# Reshaping a minibinder's interface with Ribonuclease J

Target, Ribonuclease J from Actinomycetes: MGEESLQARRFLADEGFVAFTVVVEPSARTIVRPVHLSTRGFSDDPAAFDAVLGLVEANLKQALADDDVDPHRLSQVIRRTVGKWVSDTYRRRPMIIPTVLEV

Starting minibinder: NEGGPPTPEDKFLQKIVVATLITVGREMLKAGYSLDDIEDALKAVVESEPLSKKFRKKLKKAIKKAVKKGDKEFVKALRKELNKVLAAN

All structures and effects on binding described here were predicted by computation, not measured in a laboratory.

## The start of helix 1 and the face of helix 2

The first mutant combined E9D and I16L. In helix 1 of the binder, E9 formed a salt bridge with target R33, and I16 lay against target T21, V23 and H36. Compared with the starting design, predicted binding was far worse. The mutant could not be placed reliably on the target. A shorter acid may have fallen short of R33, or leucine's different branching may have fitted poorly.

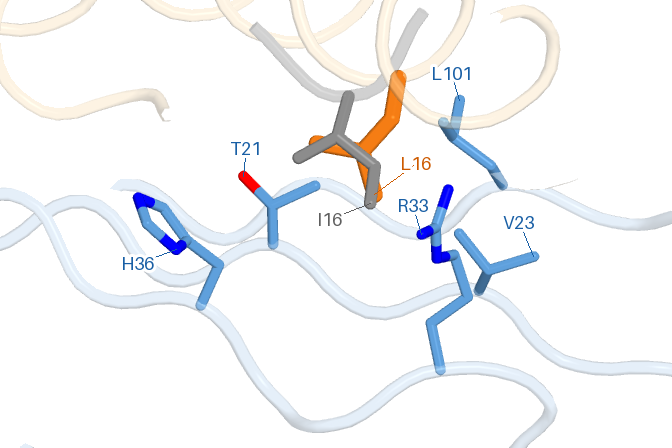
I16L near target T21, V23, R33, H36 and L101, with the old side chain gray, the new one orange and target residues blue. Each close-up shows one of several predicted models, with close polar atoms joined by dashes; some don't hold up in repeat predictions, and the text doesn't count them.

E9A removed the acid that paired with target R33, while A41V enlarged a helix 2 residue that grazed target F17 and R40. The predicted outcome, against the unchanged running best, was a large loss. No dependable complex emerged. Alanine cannot form a salt bridge, and valine may have crowded helix 2 away from the target.

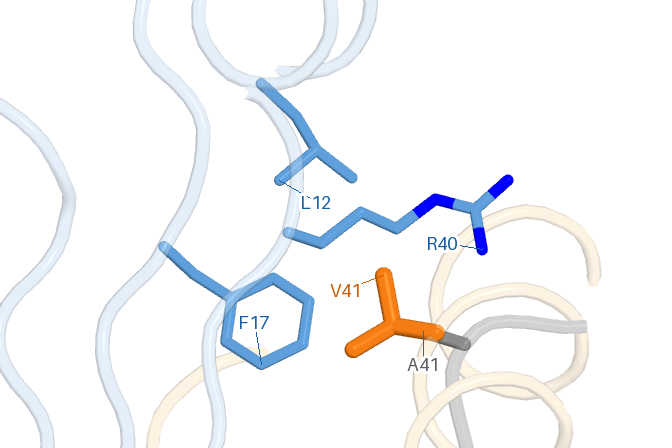
A41V beside target L12, F17 and R40.

D37E and A41G both lay in helix 2, where D37 had no lasting target contact and A41 sat just within reach of target F17 and R40. Together they were predicted to be neutral for binding, and neither was kept. E37 found no partner, and G41 remained a marginal contact. Elsewhere, binder F12 reached target V103 and binder A31 reached target M95, while binder T23 stopped packing against target T99.

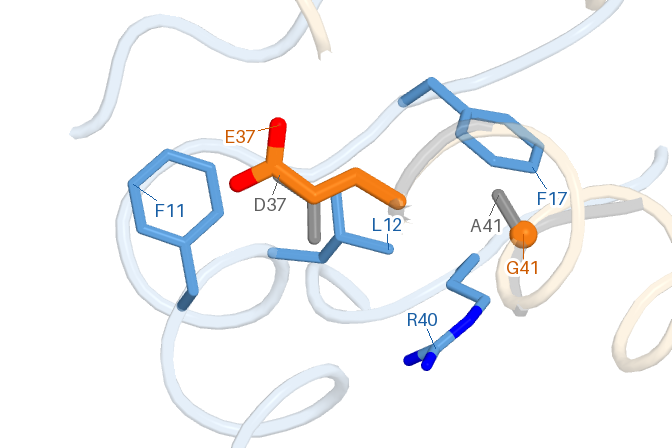
D37E and A41G near target F11, L12, F17 and R40, with the old binder laid onto the new pose.

## The loop after helix 2

A41R and E49K introduced positive charges. Binder A41 had brushed target F17 and R40, and the loop residue E49 had hydrogen-bonded to target H36 and S38. The pair strongly destabilized the modelled complex. No trustworthy binding geometry remained. Arginine may have been too bulky or been repelled by target R40, and lysine cannot accept hydrogen bonds as glutamate does.

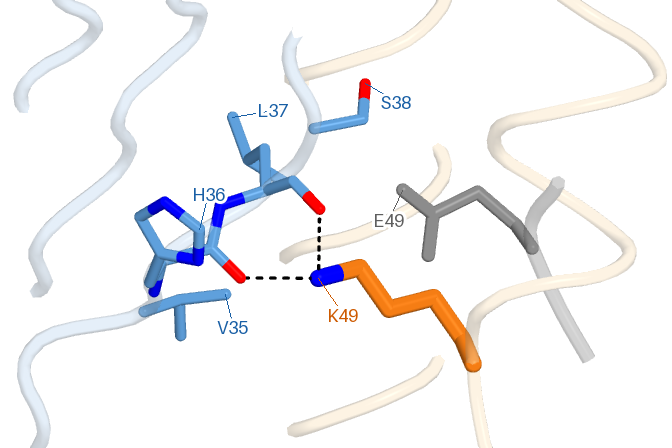
E49K beside target V35, H36, L37 and S38.

E9D returned with E49Q, altering the binder's salt bridge to target R33 and its hydrogen bonds to target H36 and S38. Relative to the running best, the prediction was far worse. Q49 preserved those hydrogen bonds and leaned on H36, but D9 lost hold of the target, and binder T23 lost its packing with target T99. The broken salt bridge was the likelier cause, although neither substitution was tested alone.

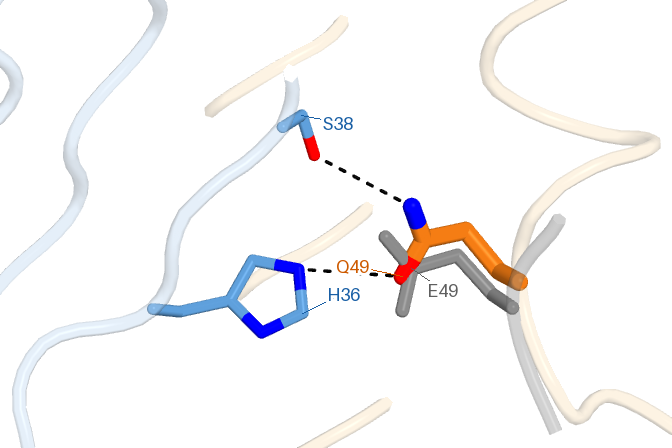
E49Q with target H36 and S38.

## The two helices along the target's strands

T23N was paired with D37E. Binder T23 touched target I97 and T99 and hydrogen-bonded to the latter, whereas D37 had no regular partner. The computed result was a gain, and this mutant became the running best. N23 retained the I97 contact and T99 bond, and added a hydrogen bond to the backbone of target P98. E37 now formed a salt bridge with target R9, which it had not done alongside A41G. Extra reach at either position could have helped.

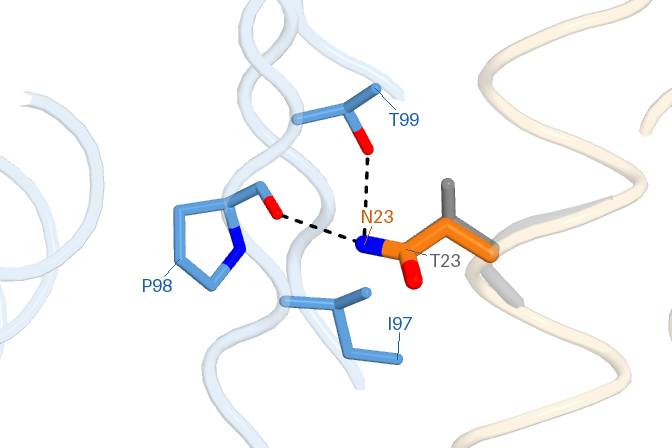
T23N with target I97, P98 and T99.

M28L changed a helix 1 residue that skimmed target M95, and E49F replaced the binder's hydrogen-bond partner for target H36 and S38. The pair was predicted to benefit binding and was carried forward. L28 nestled against target L12, M95 and I97, while F49 rested on H36. Binder S48 picked up a hydrogen bond to target S38, and binder Y33 one to target E15, though some packing was lost at binder V24 and A44. Better nonpolar contact plausibly outweighed the loss of the glutamate.

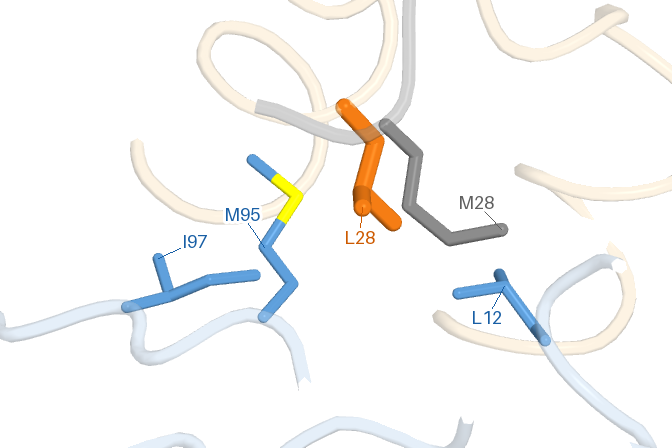
M28L with target L12, M95 and I97.

F12A and A41G trimmed two binder side chains: F12 covered target V23, R33 and V103, and A41 by now pressed on target F17. The substitutions stabilized the predicted complex, and both were kept. A12 made no persistent contact, and G41 only grazed the target. Binder V24 and L28 settled onto F17, and binder D40 formed a salt bridge with target R40, although L28 left target L12 and M95. Removing bulk may have let the helices seat differently.

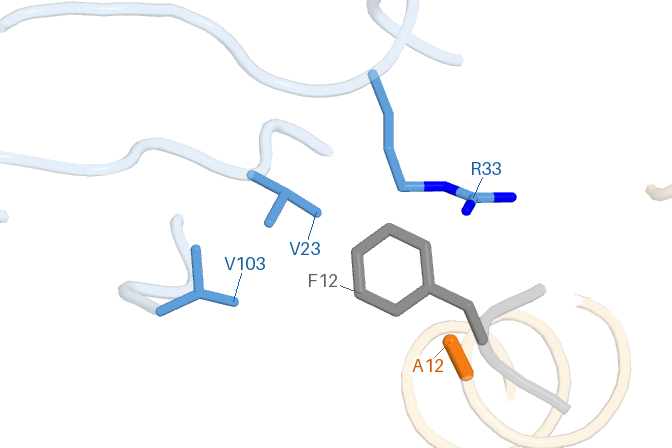
F12A near target V23, R33 and V103.

## The end of helix 1, the loops and helix 2

E27H and Y33R changed binder residues that rested on target I97 and L12, respectively. Predicted binding was about equivalent to that of the running best, which stayed in place. H27 still touched I97 and added a hydrogen bond to target R79, while R33 only skirted target D14, E15, G16 and M95. The new bond may have offset the lost aromatic packing.

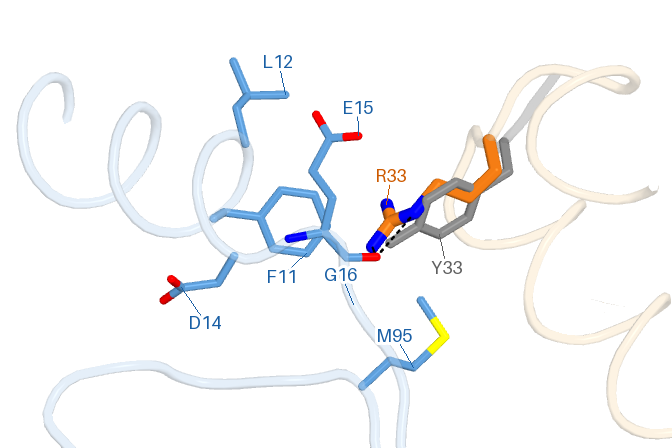
Y33R near target F11, L12, D14, E15, G16 and M95.

A44L and F49L put leucines where binder A44 met target R40 and binder F49 met target H36. Against the running best, the modelled outcome was a heavy loss. The binder shifted, leaving L44 without a stable contact and L49 against target L37. Binder S48 lost its hydrogen bonds to target H36 and S38. Added bulk at position 44 or the missing ring at 49 could have displaced this end of helix 2.

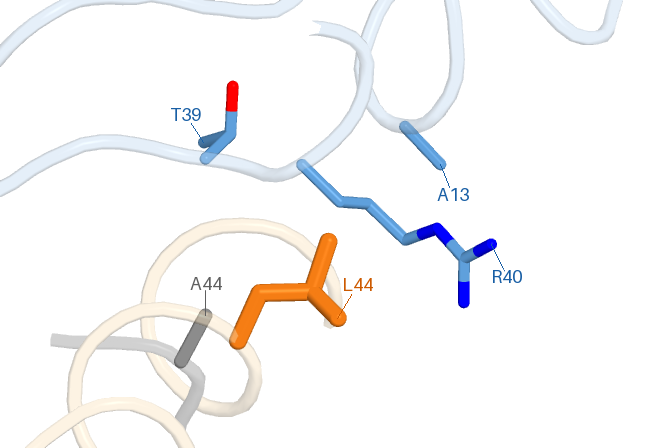
A44L near target A13, T39 and R40.

E27D shortened the binder side chain lying on target I97, and V45Y enlarged the one against target F17 and S38. Together they were predicted to be highly detrimental to binding. The binder's placement became uncertain, so contacts offered no explanation. Tyrosine may simply have been too large for the space that valine filled.

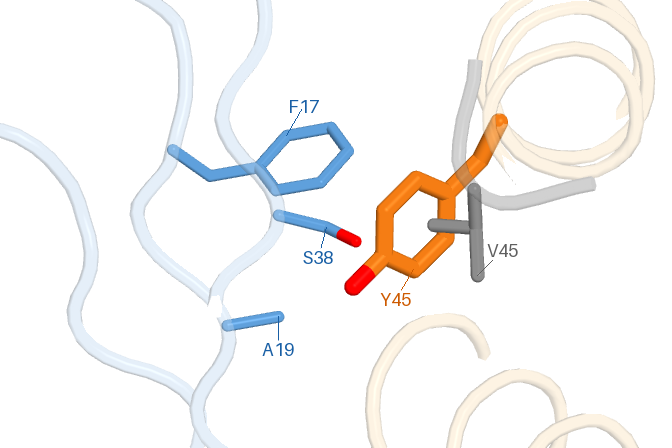
V45Y beside target F17, A19 and S38.

## The patches around target V23 and L12

The next mutant carried I16F and D40W. Binder I16 touched target V23, R33 and L101, and binder D40 held a salt bridge with target R40. The modelled complex became more stable, making this the running best. F16 extended the existing contacts to target V103. W40 spread across target L12, A13, R40 and G41 and made a backbone hydrogen bond with R40, while binder L28 left target F17. The larger buried surface probably repaid the lost salt bridge.

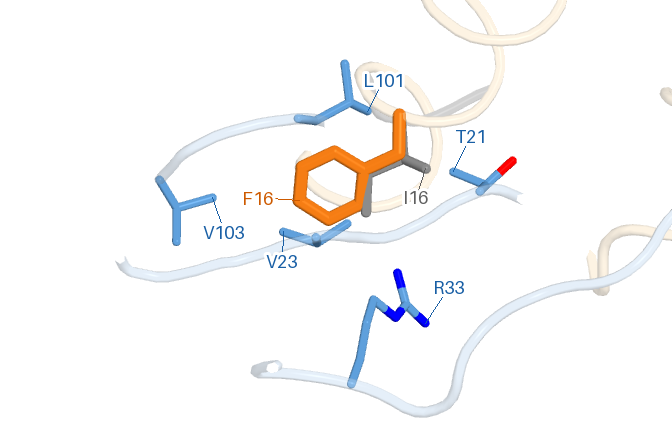
I16F with target T21, V23, R33, L101 and V103.

F16Y added a hydroxyl to the binder ring lying on target V23, R33, L101 and V103, and F49L removed the ring on target H36. Compared with the running best, computed binding was far worse. No convincing arrangement was found. Burying a hydroxyl may have been costly, but F49L had also appeared in an earlier large loss.

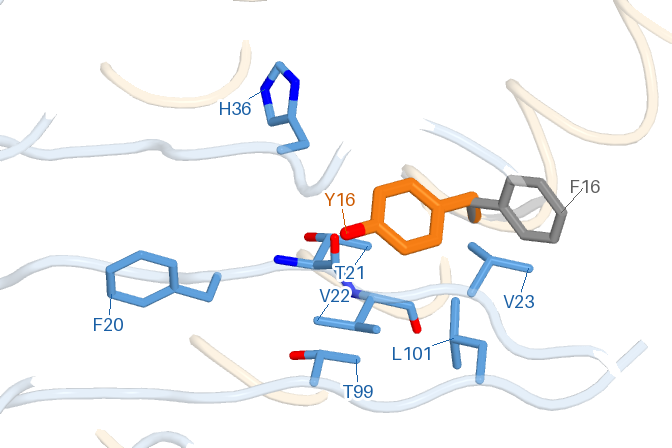
F16Y, laid onto the earlier design's pose, near target F20, T21, V22, V23, H36, T99 and L101.

E37D and F49E restored two starting residues. Binder E37 had bridged to target R9 and both touched target L12 and hydrogen-bonded to its backbone, while F49 lay on target H36. The predicted outcome was a large loss. D37 kept only the L12 packing, although E49 still touched H36 and hydrogen-bonded to it. Binder F16 exchanged target R33 and V103 for T21 and H36, and binder W40 lost its hydrogen bond. The shorter acid apparently could not reach R9, and losing the ring may have added to the cost.

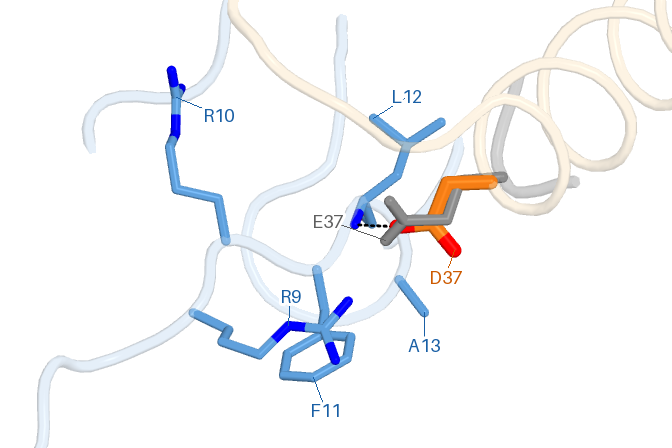
E37D beside target R9, R10, F11, L12 and A13.

## The middle of the interface

T20M replaced the binder's hydrogen-bond partner for target T21, and V45T made a contact with target F17 and S38 more polar. The pair was predicted to harm binding severely. There was no reliable structure to inspect. Methionine lacks threonine's hydroxyl and needs more room, while a hydroxyl at position 45 may have suited F17 poorly.

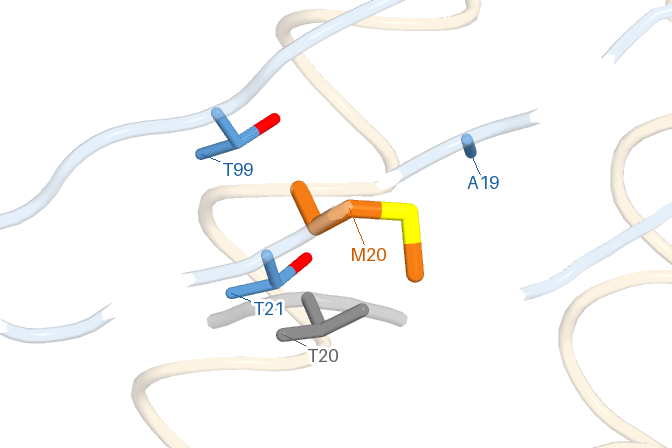
T20M near target A19, T21 and T99.

G41W came with F49N. Binder G41 had lightly touched target L12, F17 and R40, and F49 had covered target H36. These substitutions greatly destabilized the computed complex. The binder had no well-defined position, as with valine and arginine at position 41. This suggested a lack of room there, though each of those mutants carried a second change.

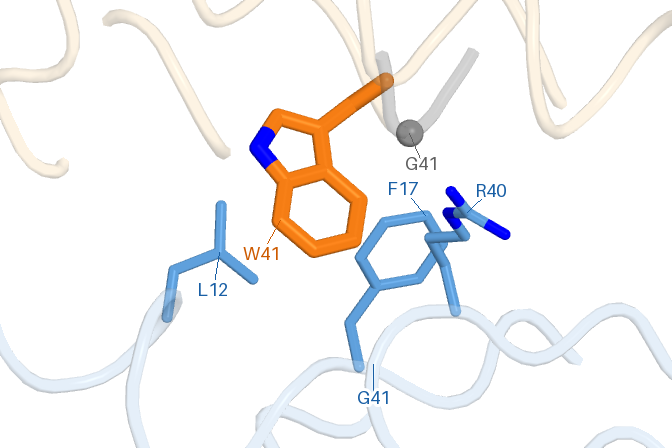
Binder G41W beside target L12, F17, R40 and G41.

F16I and N23T reversed two earlier substitutions. Binder F16 contacted target V23, R33, L101 and V103, and N23 hydrogen-bonded to target T99 and the P98 backbone. Predicted binding roughly matched the running best, which was retained. I16 gave up only V103, T23 rested on T99 without the hydrogen bonds, and binder L28 regained target F17. This hinted that D40W and D37E had mattered more in their respective pairs.

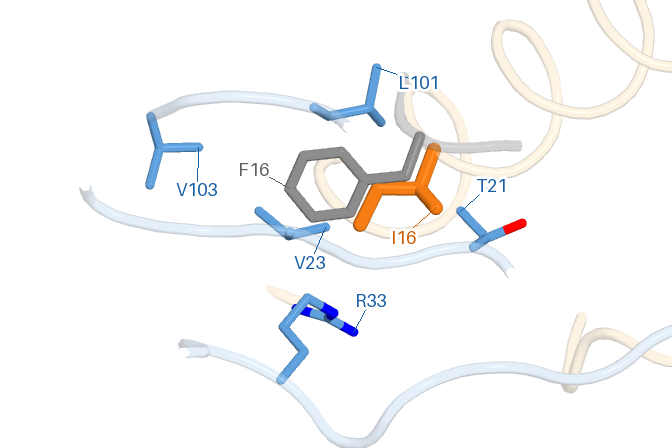
F16I with target T21, V23, R33, L101 and V103.

## The interface as a whole

The best design carried F12A, I16F, T23N, M28L, D37E, D40W, A41G and E49F. It had a confidently modelled interface and was predicted to bind far better than the start.

Its sequence: NEGGPPTPEDKALQKFVVATLINVGRELLKAGYSLDEIEWGLKAVVESFPLSKKFRKKLKKAIKKAVKKGDKEFVKALRKELNKVLAAN

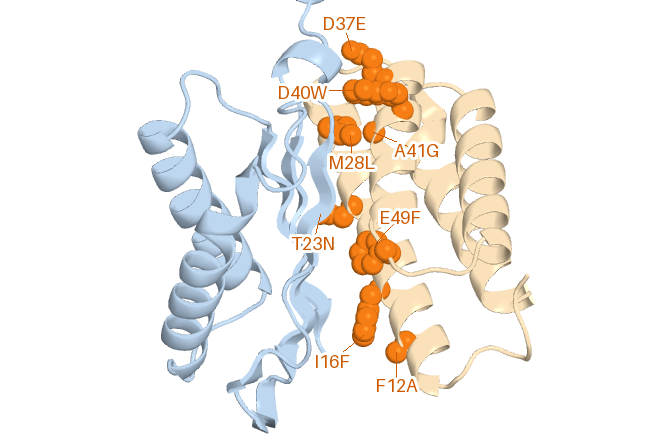
The final complex, with the target pale blue, the binder pale orange and side chains that differ from the start as orange spheres.

Because substitutions came in pairs, preferences at single positions remain inferences. Along binder helix 2, the predictions favored a glutamate at 37 long enough to reach target R9, a tryptophan at 40 spanning target L12 and R40, and small residues at 41 and 44. They also favored valine at 45 against target F17, followed by phenylalanine at 49 on target H36, with binder S48 supplying nearby hydrogen bonds.

Along helix 1, they favored isoleucine or phenylalanine at 16 on target V23 and L101, threonine at 20 bonded to target T21, and leucine at 28 on target I97. Position 23 accepted threonine or asparagine, and position 12 needed no ring. The predictions argued against shortening binder E9 or E37, adding bulk at 20, 41, 44 or 45, placing hydroxyls at 16 or 45, and giving up the ring at 49.